Mutating an antibody Fv against a winged helix-turn-helix domain

The target is a winged helix-turn-helix DNA-binding protein from Streptosporangiaceae, possibly a single domain of it. The site spans a helical face and the neighbouring strands and loops.

Target sequence: MTSDGDHPGRHSWTFLSNHAHVLACLDRDPDATMREVAAQVGITLRGVQAIVADLAREGYVHVERQGRRNHYTVLRDRPLRHPLERHASVGGLLGALRPEQAAHRADVG

Starting Fv: VH: QVQLQQSGAELVKPGASVKISCKASGYTFTSYYMNWVKQRPGKGLEWIGQINPKIGLTNYNGKFKGKATLTADKSSSTAYMQFSSLTSEDSAVYFCARAGLNFFKGFEYWGQGTTLTVSS VL: DIQMTQTTSSLSASLGDRVSISCRASQDIADNLNWYQQKPDGTVKLLIHYADTLQSGVPSRFSGSGFGTDYSLTITNLEQEDIATYFCQQTNILPFTFGAGTKLEIK

Folding the sequences together gives this model.
């Protein structure tokens, strides 16, 4: 078990797992490379690839070719996994993480 | 032990359709992507596509889109690849190949291959 | 599509030799480079994934290296059973693509 204190410039823990961090990165930029996602999350390239594979295998992300790159579609309607969270969707979680300006389009309720 | 047992050789006429099967055993079928690969005599290997048997989603190499259709039957742990409108260029050996838990890591187990011959 | 180039189509070496097989990708593949061995009877075996990680049960005389676009497979202390065709494959960007293969013969 690794502690969150292994990440430079952070306190010893964060509220969300790296699976959630990767989802947020891909939702914001579906055409991101795995190197870019790794840099943003602050983990190894191999670590991001393993997380994306988990997400794809369990049906939270669909990987497709688009143009010259992989395109990562986050499946926002899927419920979260933990029994404490299963009433919420991926989209609900990611919506809570959005900057205010993006979330303030006409039907933000 | 993991095994991928493919259906037997096929000899068909141009314009026909064929369906090749790949029966998996020795592991949880729905936990791993299944891939299909083409090898013509004296040629390299071509990736045809993949299917996630848990949710049925597929990816195809654009060269085979509209030509090949990948499906999976969870109840029999069997993956299928169907070709339509066959031509002599489709004559090849076709492999099913199981990815590891991380589909970026390559194909850990391969079927024995199915020879398809398309001749008039 | 990413082109995977193995410039050497066949290679002849002696028992006990050291050989290296090169593979070049047309763009960065983030170390998602795999090596396969295809025996003369047609059977295919994954040797190495992620450029340098040996699959379980593969002899330590096989090793992989490389970075970015340039990768190699090295076989030391060649044995008779190493007669095969070796393929590289990238699994970074769909569609997955293979090199044309390098056939190794023991003279």
């Amino acid at each position: 078990m690794t502690s969150d204190g292994d990440h430079p410039g952070r306190h010893s823990w964060t509220f969300l797992s790296n699976h959630a961090h990767v989802l947020a990165c891909l939702d914001r930029d579906p055409d991101a490379t795995m190197r870019e996602v790794a840099a943003q999350v602050g983990i190894t390239l191999r670590g991001v690839q393993a997380i994306v594979a988990d997400l794809a295998r369990e049906g939270y992300v669909h990987v497709e070719r688009q143009g010259r790159r992989n395109h990562y579609t986050v499946l926002r309607d899927r419920p979260l996994r933990h029994p404490l969270e299963r009433h919420a969707s991926v989209g609900g979680l990611l919506g809570a993480l959005r900057p205010e300006q993006a979330a303030h389009r006409a039907d933000v309720g | 032990q993991v095994q991928l047992q493919q259906s037997g050789a096929e000899l068909v006429k141009p314009g026909a359709s064929v369906k090749i099967s790949c029966k998996a055993s020795g592991y949880t079928f729905t936990s791993y992507y299944m891939n299909w690969v083409k090898q013509r005599p004296g040629k390299g290997l071509e990736w045809i596509g993949q299917i996630n048997p848990k949710i049925g989603l597929t990816n195809y190499n654009g060269k085979f889109k509209g030509k090949a259709t990948l499906t999976a039957d969870k109840s029999s742990s069997t993956a299928y690849m169907q070709f339509s409108s066959l031509t002599s260029e489709d004559s090849a050996v076709y492999f099913c190949a199981r990815a590891g838990l991380n589909f970026f890591k390559g194909f850990e187990y391969w079927g024995q291959g199915t020879t398809l011959t398309v001749s008039s | 599509d990413i082109q995977m180039t193995q410039t050497t189509s066949s290679l002849s070496a002696s028992l006990g030799d050291r050989v290296s097989i090169s593979c070049r990708a047309s763009q960065d593949i983030a170390d998602n480079l795999n090596w396969y061995q295809q025996k003369p009877d047609g059977t295919v075996k994954l040797l190495i994934h992620y450029a340098d990680t040996l699959q379980s049960g593969v002899p330590s005389r096989f090793s992989g290296s490389g970075f970015g676009t340039d990768y190699s497979l090295t076989i030391t202390n060649l044995e008779q059973e190493d007669i095969a065709t070796y393929f590289c494959q990238q699994t970074n960007i769909l569609p997955f693509t293979f090199g044309a293969g390098t056939k190794l013969e023991i003279k």

Numbering runs sequentially along each chain. Binder residues carry VH or VL, and all others belong to the target. Every structure and every change in binding described here is computed, and none is measured.

In the starting model, the VH loops cover the target from Q49 to V63. VL faces R35, R46 and Q49 on the helical side and V63 to N70 on the strand side. Each step is made on, and compared with, the baseline, meaning the best design so far.

Step 1 is VH F103N, which is expected to hurt binding badly. The phenylalanine, in CDR-H3, rests against V63, and with asparagine the complex cannot be modelled reliably. A small polar amide is probably a poor substitute for a ring on this nonpolar patch. The starting design remains the baseline.

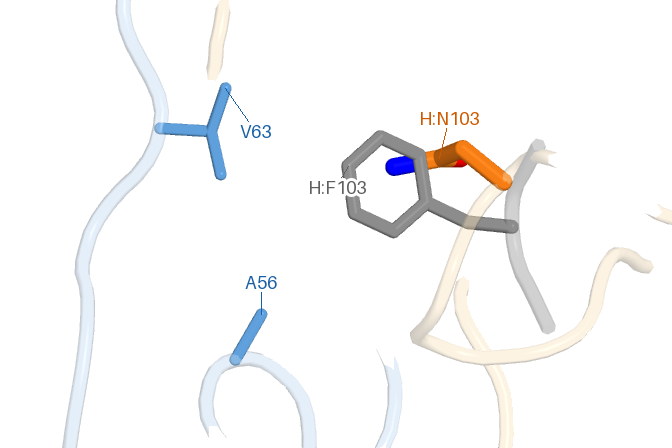
VH F103N laid onto the earlier design's pose near A56 and V63, with the old side chain gray, the new one orange and target residues blue. The close-ups each come from a single predicted structure, whose polar contacts are dashed; only those that persist from model to model count as bonds in the text.

Step 2, VL D31Y, is also expected to hurt a great deal. This CDR-L1 aspartate has no consistent contact with the target, yet the tyrosine variant has no dependable bound structure. Added bulk or the loss of negative charge near an arginine-rich surface could matter, but the contacts do not say. VL D31 stays.

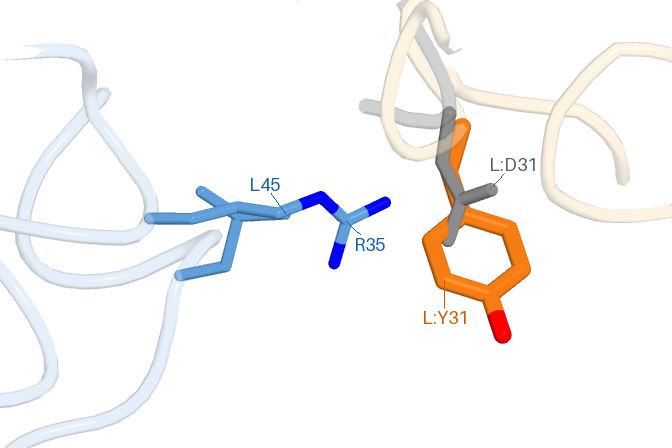
VL D31Y overlaid on the earlier design's pose, with target R35 and L45.

Step 3 tries VH F103L, and the expectation is that it hurts. Where phenylalanine lies against V63, leucine lies against A53. It keeps the position nonpolar and in touch with the target, but it seems to cover the patch less well than the larger, flat ring. The mutation is dropped.

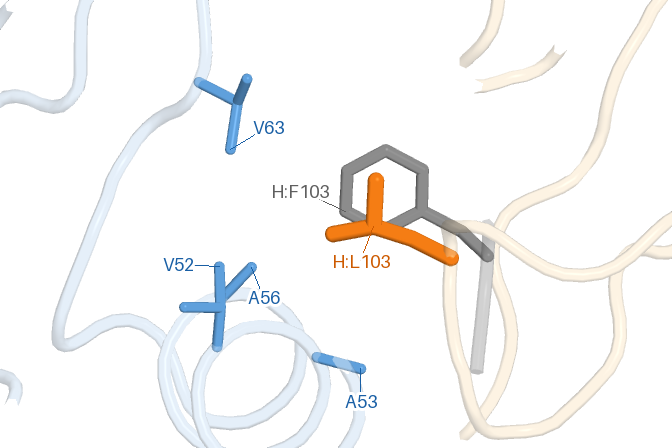
VH F103L beside target V52, A53, A56 and V63.

In step 4, VH L101F is expected to hurt. The CDR-H3 leucine sits against R57, and no trustworthy binding geometry emerges with phenylalanine. Aromatic rings can stack on arginine, but here a rigid ring may be harder to fit than the leucine, which is retained.

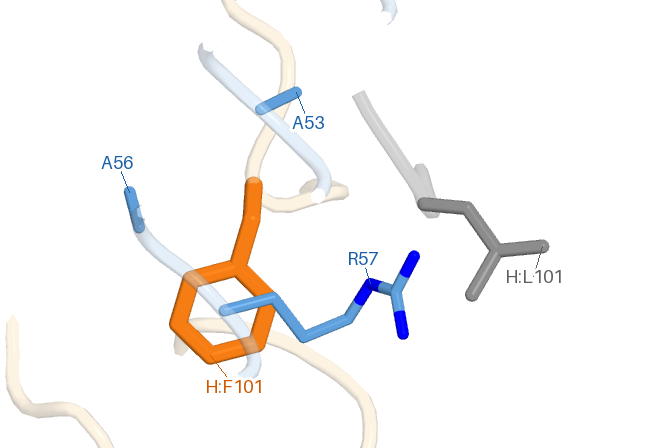
VH L101F placed on the earlier design's pose, with target A53, A56 and R57.

Step 5 makes VL I93L, which is expected to help. Both side chains at this CDR-L3 position lie against R65, R69 and N70, while across the interface VH F103 trades V63 for A56. Leucine branches one carbon farther from the backbone than isoleucine and may let the Fv settle differently, although the unchanged local contacts do not explain the gain. This variant becomes the baseline.

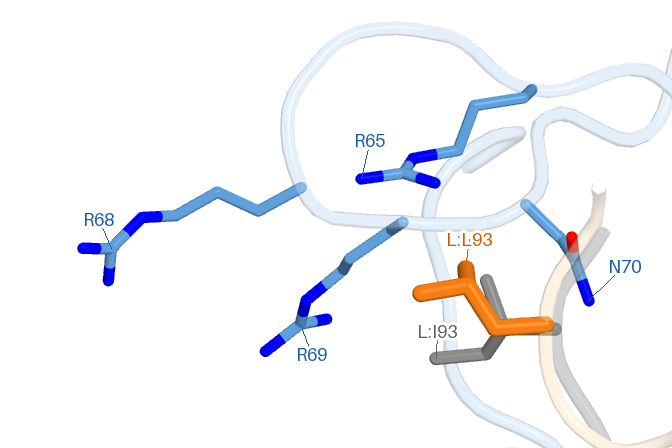
VL I93L among target R65, R68, R69 and N70.

Step 6, VH S31P, is expected to hurt. The CDR-H1 serine only grazes R57, whereas proline presses against it, so closer contact does not account for the result. Proline restricts the backbone and removes its amide hydrogen, which may cost the loop more than the packing returns. Serine is kept.

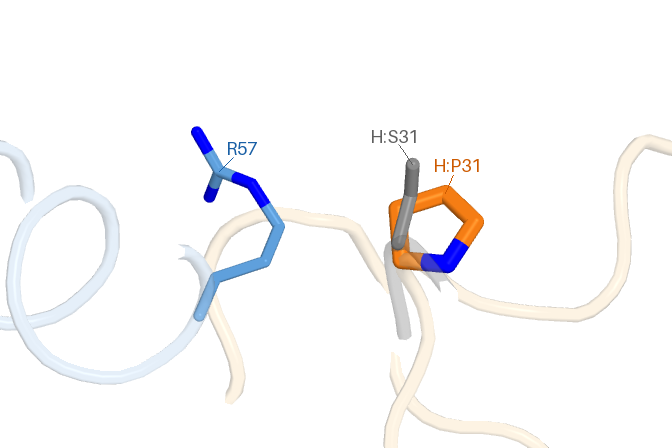
VH S31P next to target R57.

With VH F104N in step 7, binding is expected to be hurt severely. In the current baseline this CDR-H3 ring lies against M34 and Q49, and the asparagine variant cannot be placed on the target with confidence. Methionine and the carbon stem of glutamine suit a broad nonpolar partner, which asparagine presumably cannot supply. The baseline stands.

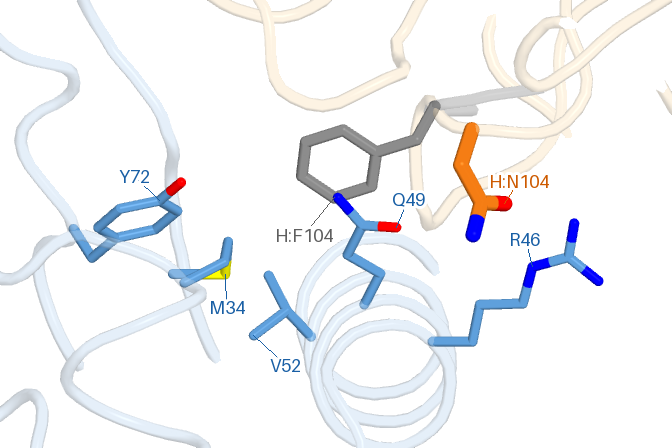
VH F104N superposed on the earlier design's pose, with target M34, R46, Q49, V52 and Y72.

Step 8 is VL L93S, and it is expected to hurt heavily. The leucine nestles against R65, R69 and N70, while serine leaves the binding mode uncertain. Although these target residues are polar, arginine has a long carbon stem to pack against, and serine is probably too short and polar to use it. VL L93 is retained.

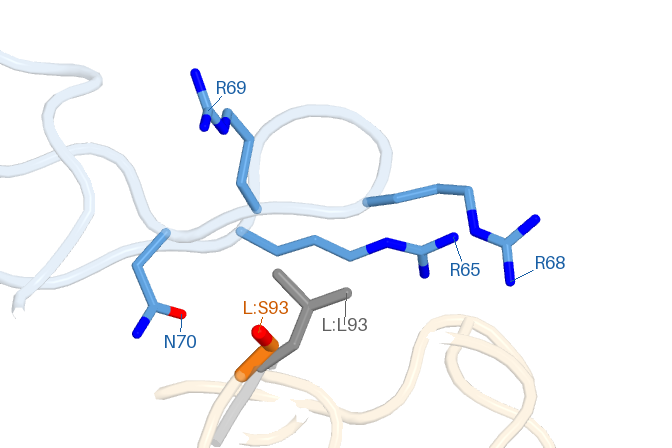
VL L93S with target R65, R68, R69 and N70.

Step 9 repeats VH F103L, now alongside VL L93, and again it is expected to hurt. Phenylalanine here lies on A53 and A56, both of which leucine only brushes. Alanines protrude very little from a helix, so the binder likely needs a large side chain to reach them. The ring stays.

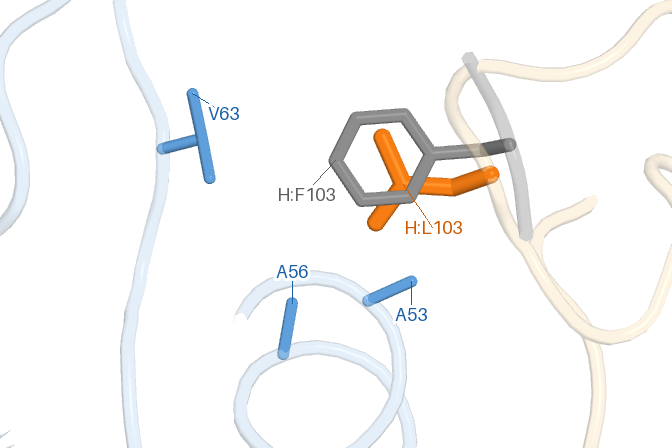
VH F103L near target A53, A56 and V63.

Step 10, VL D28E, is expected to leave binding about the same. Aspartate and glutamate each form a salt bridge from CDR-L1 to R35. The flexible arginine can apparently meet a carboxylate at either length, so the extra methylene brings no evident benefit. VL D28 carries on.

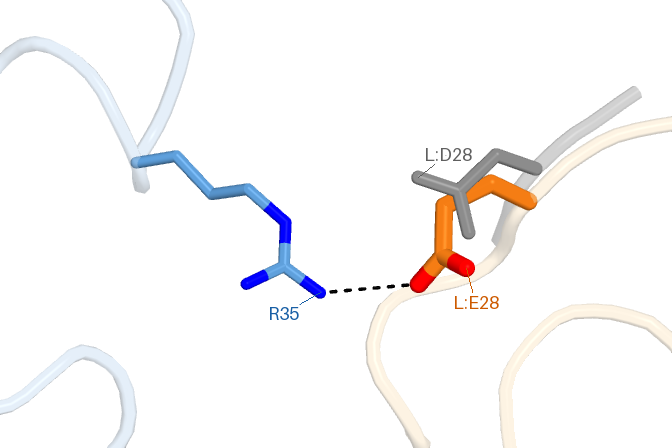
VL D28E facing target R35.

For VH L101Q in step 11, little difference is expected. Like leucine, glutamine lies against R57, and the variant also shows a backbone hydrogen bond to that residue. Together with the phenylalanine result, this suggests that the position accepts a flexible, medium-sized side chain, polar or not, more readily than a ring. The baseline keeps leucine.

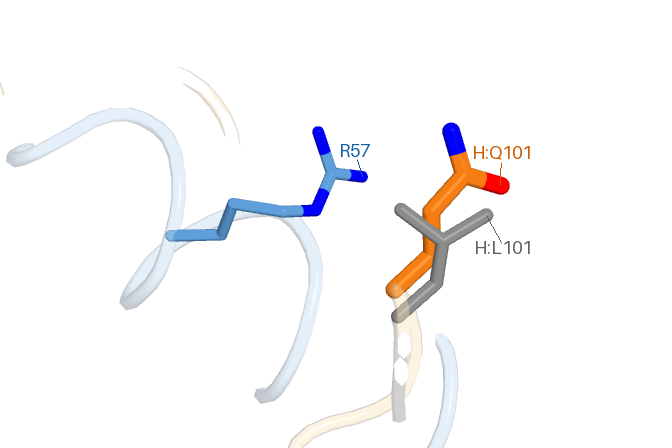
VH L101Q alongside target R57.

Step 12 introduces VL A30Y, which is expected to help. The CDR-L1 alanine scarcely reaches R35 and L45, while tyrosine lies against R35. The gain comes even though VL D28 loses its salt bridge to R35 and VL L93 loses touch with N70. A side chain long enough to engage the arginine directly seems to outweigh those losses. The baseline now carries VL L93 and VL Y30.

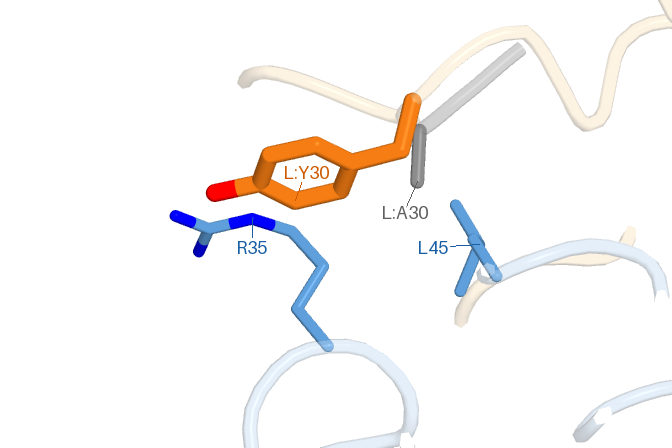
VL A30Y with target R35 and L45.

Step 13, VL T53W, is expected to hurt sharply. The CDR-L2 threonine makes no lasting contact with the target, and the model with tryptophan fails to settle on a convincing complex. No lost contact explains this, though so large a ring may crowd its own loop or the approach to R46. Threonine remains.

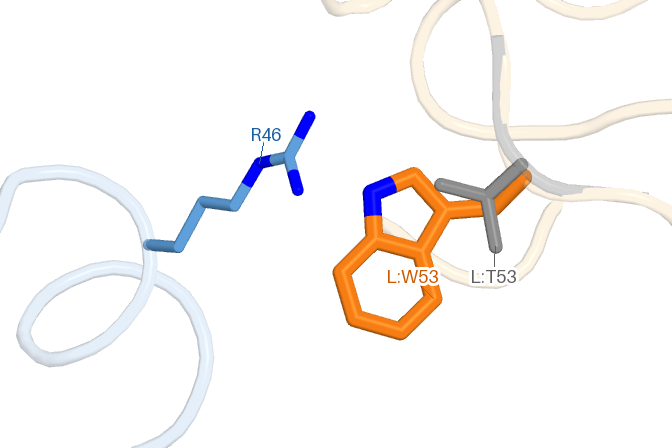
VL T53W laid over the earlier design's pose, with target R46.

In step 14, VH N59V is expected to hurt substantially. The CDR-H2 asparagine hydrogen-bonds to the backbone of V63 and rests against E64, whereas the valine variant has no reliable placement. An exposed strand backbone offers polar groups that an amide can pair with and valine cannot, which is a likely reason for the loss. The mutation is discarded.

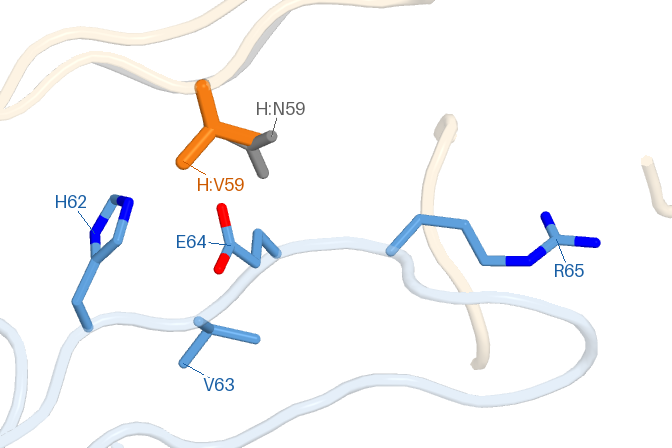
VH N59V set on the earlier design's pose, with target H62, V63, E64 and R65.

Step 15 is VL Y50F, and this mutation is expected to help. The CDR-L2 tyrosine lies against R46 and hydrogen-bonds to Q49. Phenylalanine keeps the R46 contact without that bond, and VH S31 gains a backbone hydrogen bond to R57. Burying a hydroxyl costs its interactions with water, so the bond to Q49 may have been worth little, and removing it may allow a better fit elsewhere. VL F50 joins the baseline.

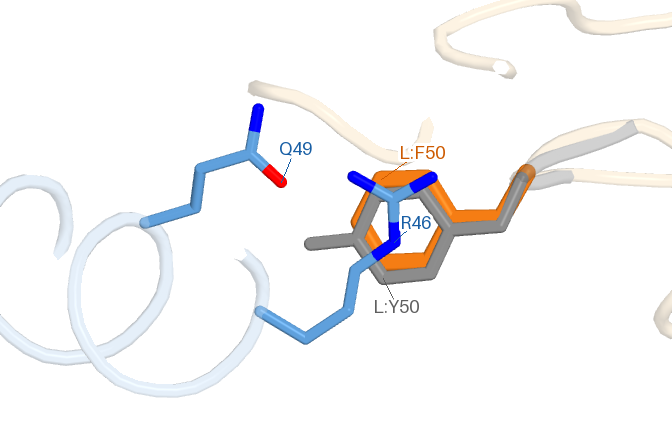
VL Y50F beside target R46 and Q49.

Step 16, VL Y30N, is expected neither to help nor to hurt appreciably. In this baseline the tyrosine both lies against R35 and hydrogen-bonds to it, and it makes a backbone hydrogen bond to R46. Asparagine preserves all of this and also touches L45. The earlier gain over alanine therefore seems to reflect reach and hydrogen bonding more than a need for a ring. Tyrosine is kept.

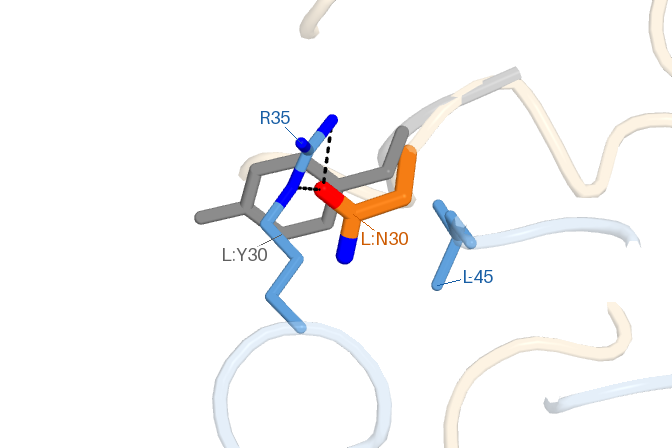
VL Y30N near target R35 and L45.

Step 17 tests VH F104V, which is expected to hurt badly. The phenylalanine still lies against M34 and Q49, and valine yields no well-defined complex. Since both a polar and a small nonpolar replacement fare poorly, hydrophobicity alone appears insufficient, and the size or flatness of the ring probably matters. The baseline is unchanged.

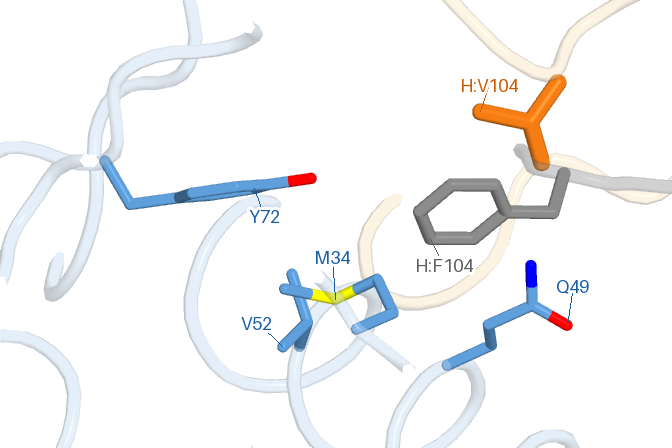
VH F104V overlaid on the earlier design's pose, with target M34, Q49, V52 and Y72.

The best design is the one from step 15, which combines VL I93L, VL A30Y and VL Y50F with the original VH. Its interface is modelled with confidence, and it is predicted to bind far better than the start.

Final Fv: VH: QVQLQQSGAELVKPGASVKISCKASGYTFTSYYMNWVKQRPGKGLEWIGQINPKIGLTNYNGKFKGKATLTADKSSSTAYMQFSSLTSEDSAVYFCARAGLNFFKGFEYWGQGTTLTVSS VL: DIQMTQTTSSLSASLGDRVSISCRASQDIYDNLNWYQQKPDGTVKLLIHFADTLQSGVPSRFSGSGFGTDYSLTITNLEQEDIATYFCQQTNLLPFTFGAGTKLEIK

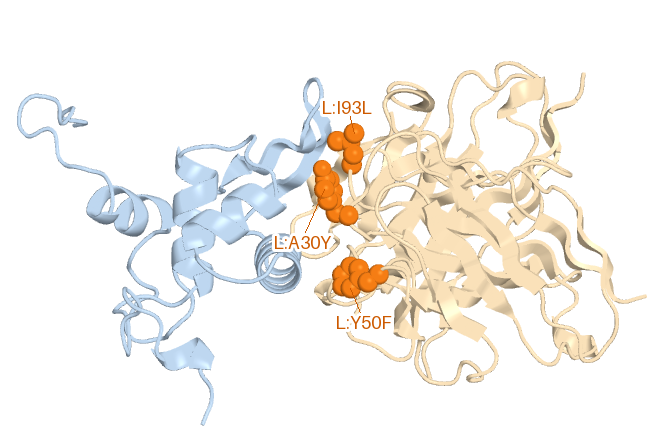
The whole final complex, with the target pale blue, the binder pale orange and side chains that differ from the start as orange spheres.

Against this target, the predictions favor large aromatic side chains in CDR-H3, with VH F103 over A53 and A56 and VH F104 against M34 and Q49. Along the strand they favor the amide of VH N59, paired with the V63 backbone. VH N52 and VL L94 also bond to the target in the model, and VH K54 and VL D1 form salt bridges with E58 and R65, but no step tests these residues.

The target's arginines serve as packing surfaces as well as polar partners. The predictions favor leucine at VL 93 against R65 and R69, phenylalanine at VL 50 against R46, and tyrosine or asparagine at VL 30 to engage R35. Leucine and glutamine do about equally well at VH 101 beside R57. What they disfavor is shrinking either CDR-H3 phenylalanine or VL L93, replacing VH N59 with valine, putting proline at VH 31, and adding bulky rings at VH 101, VL 31 or VL 53.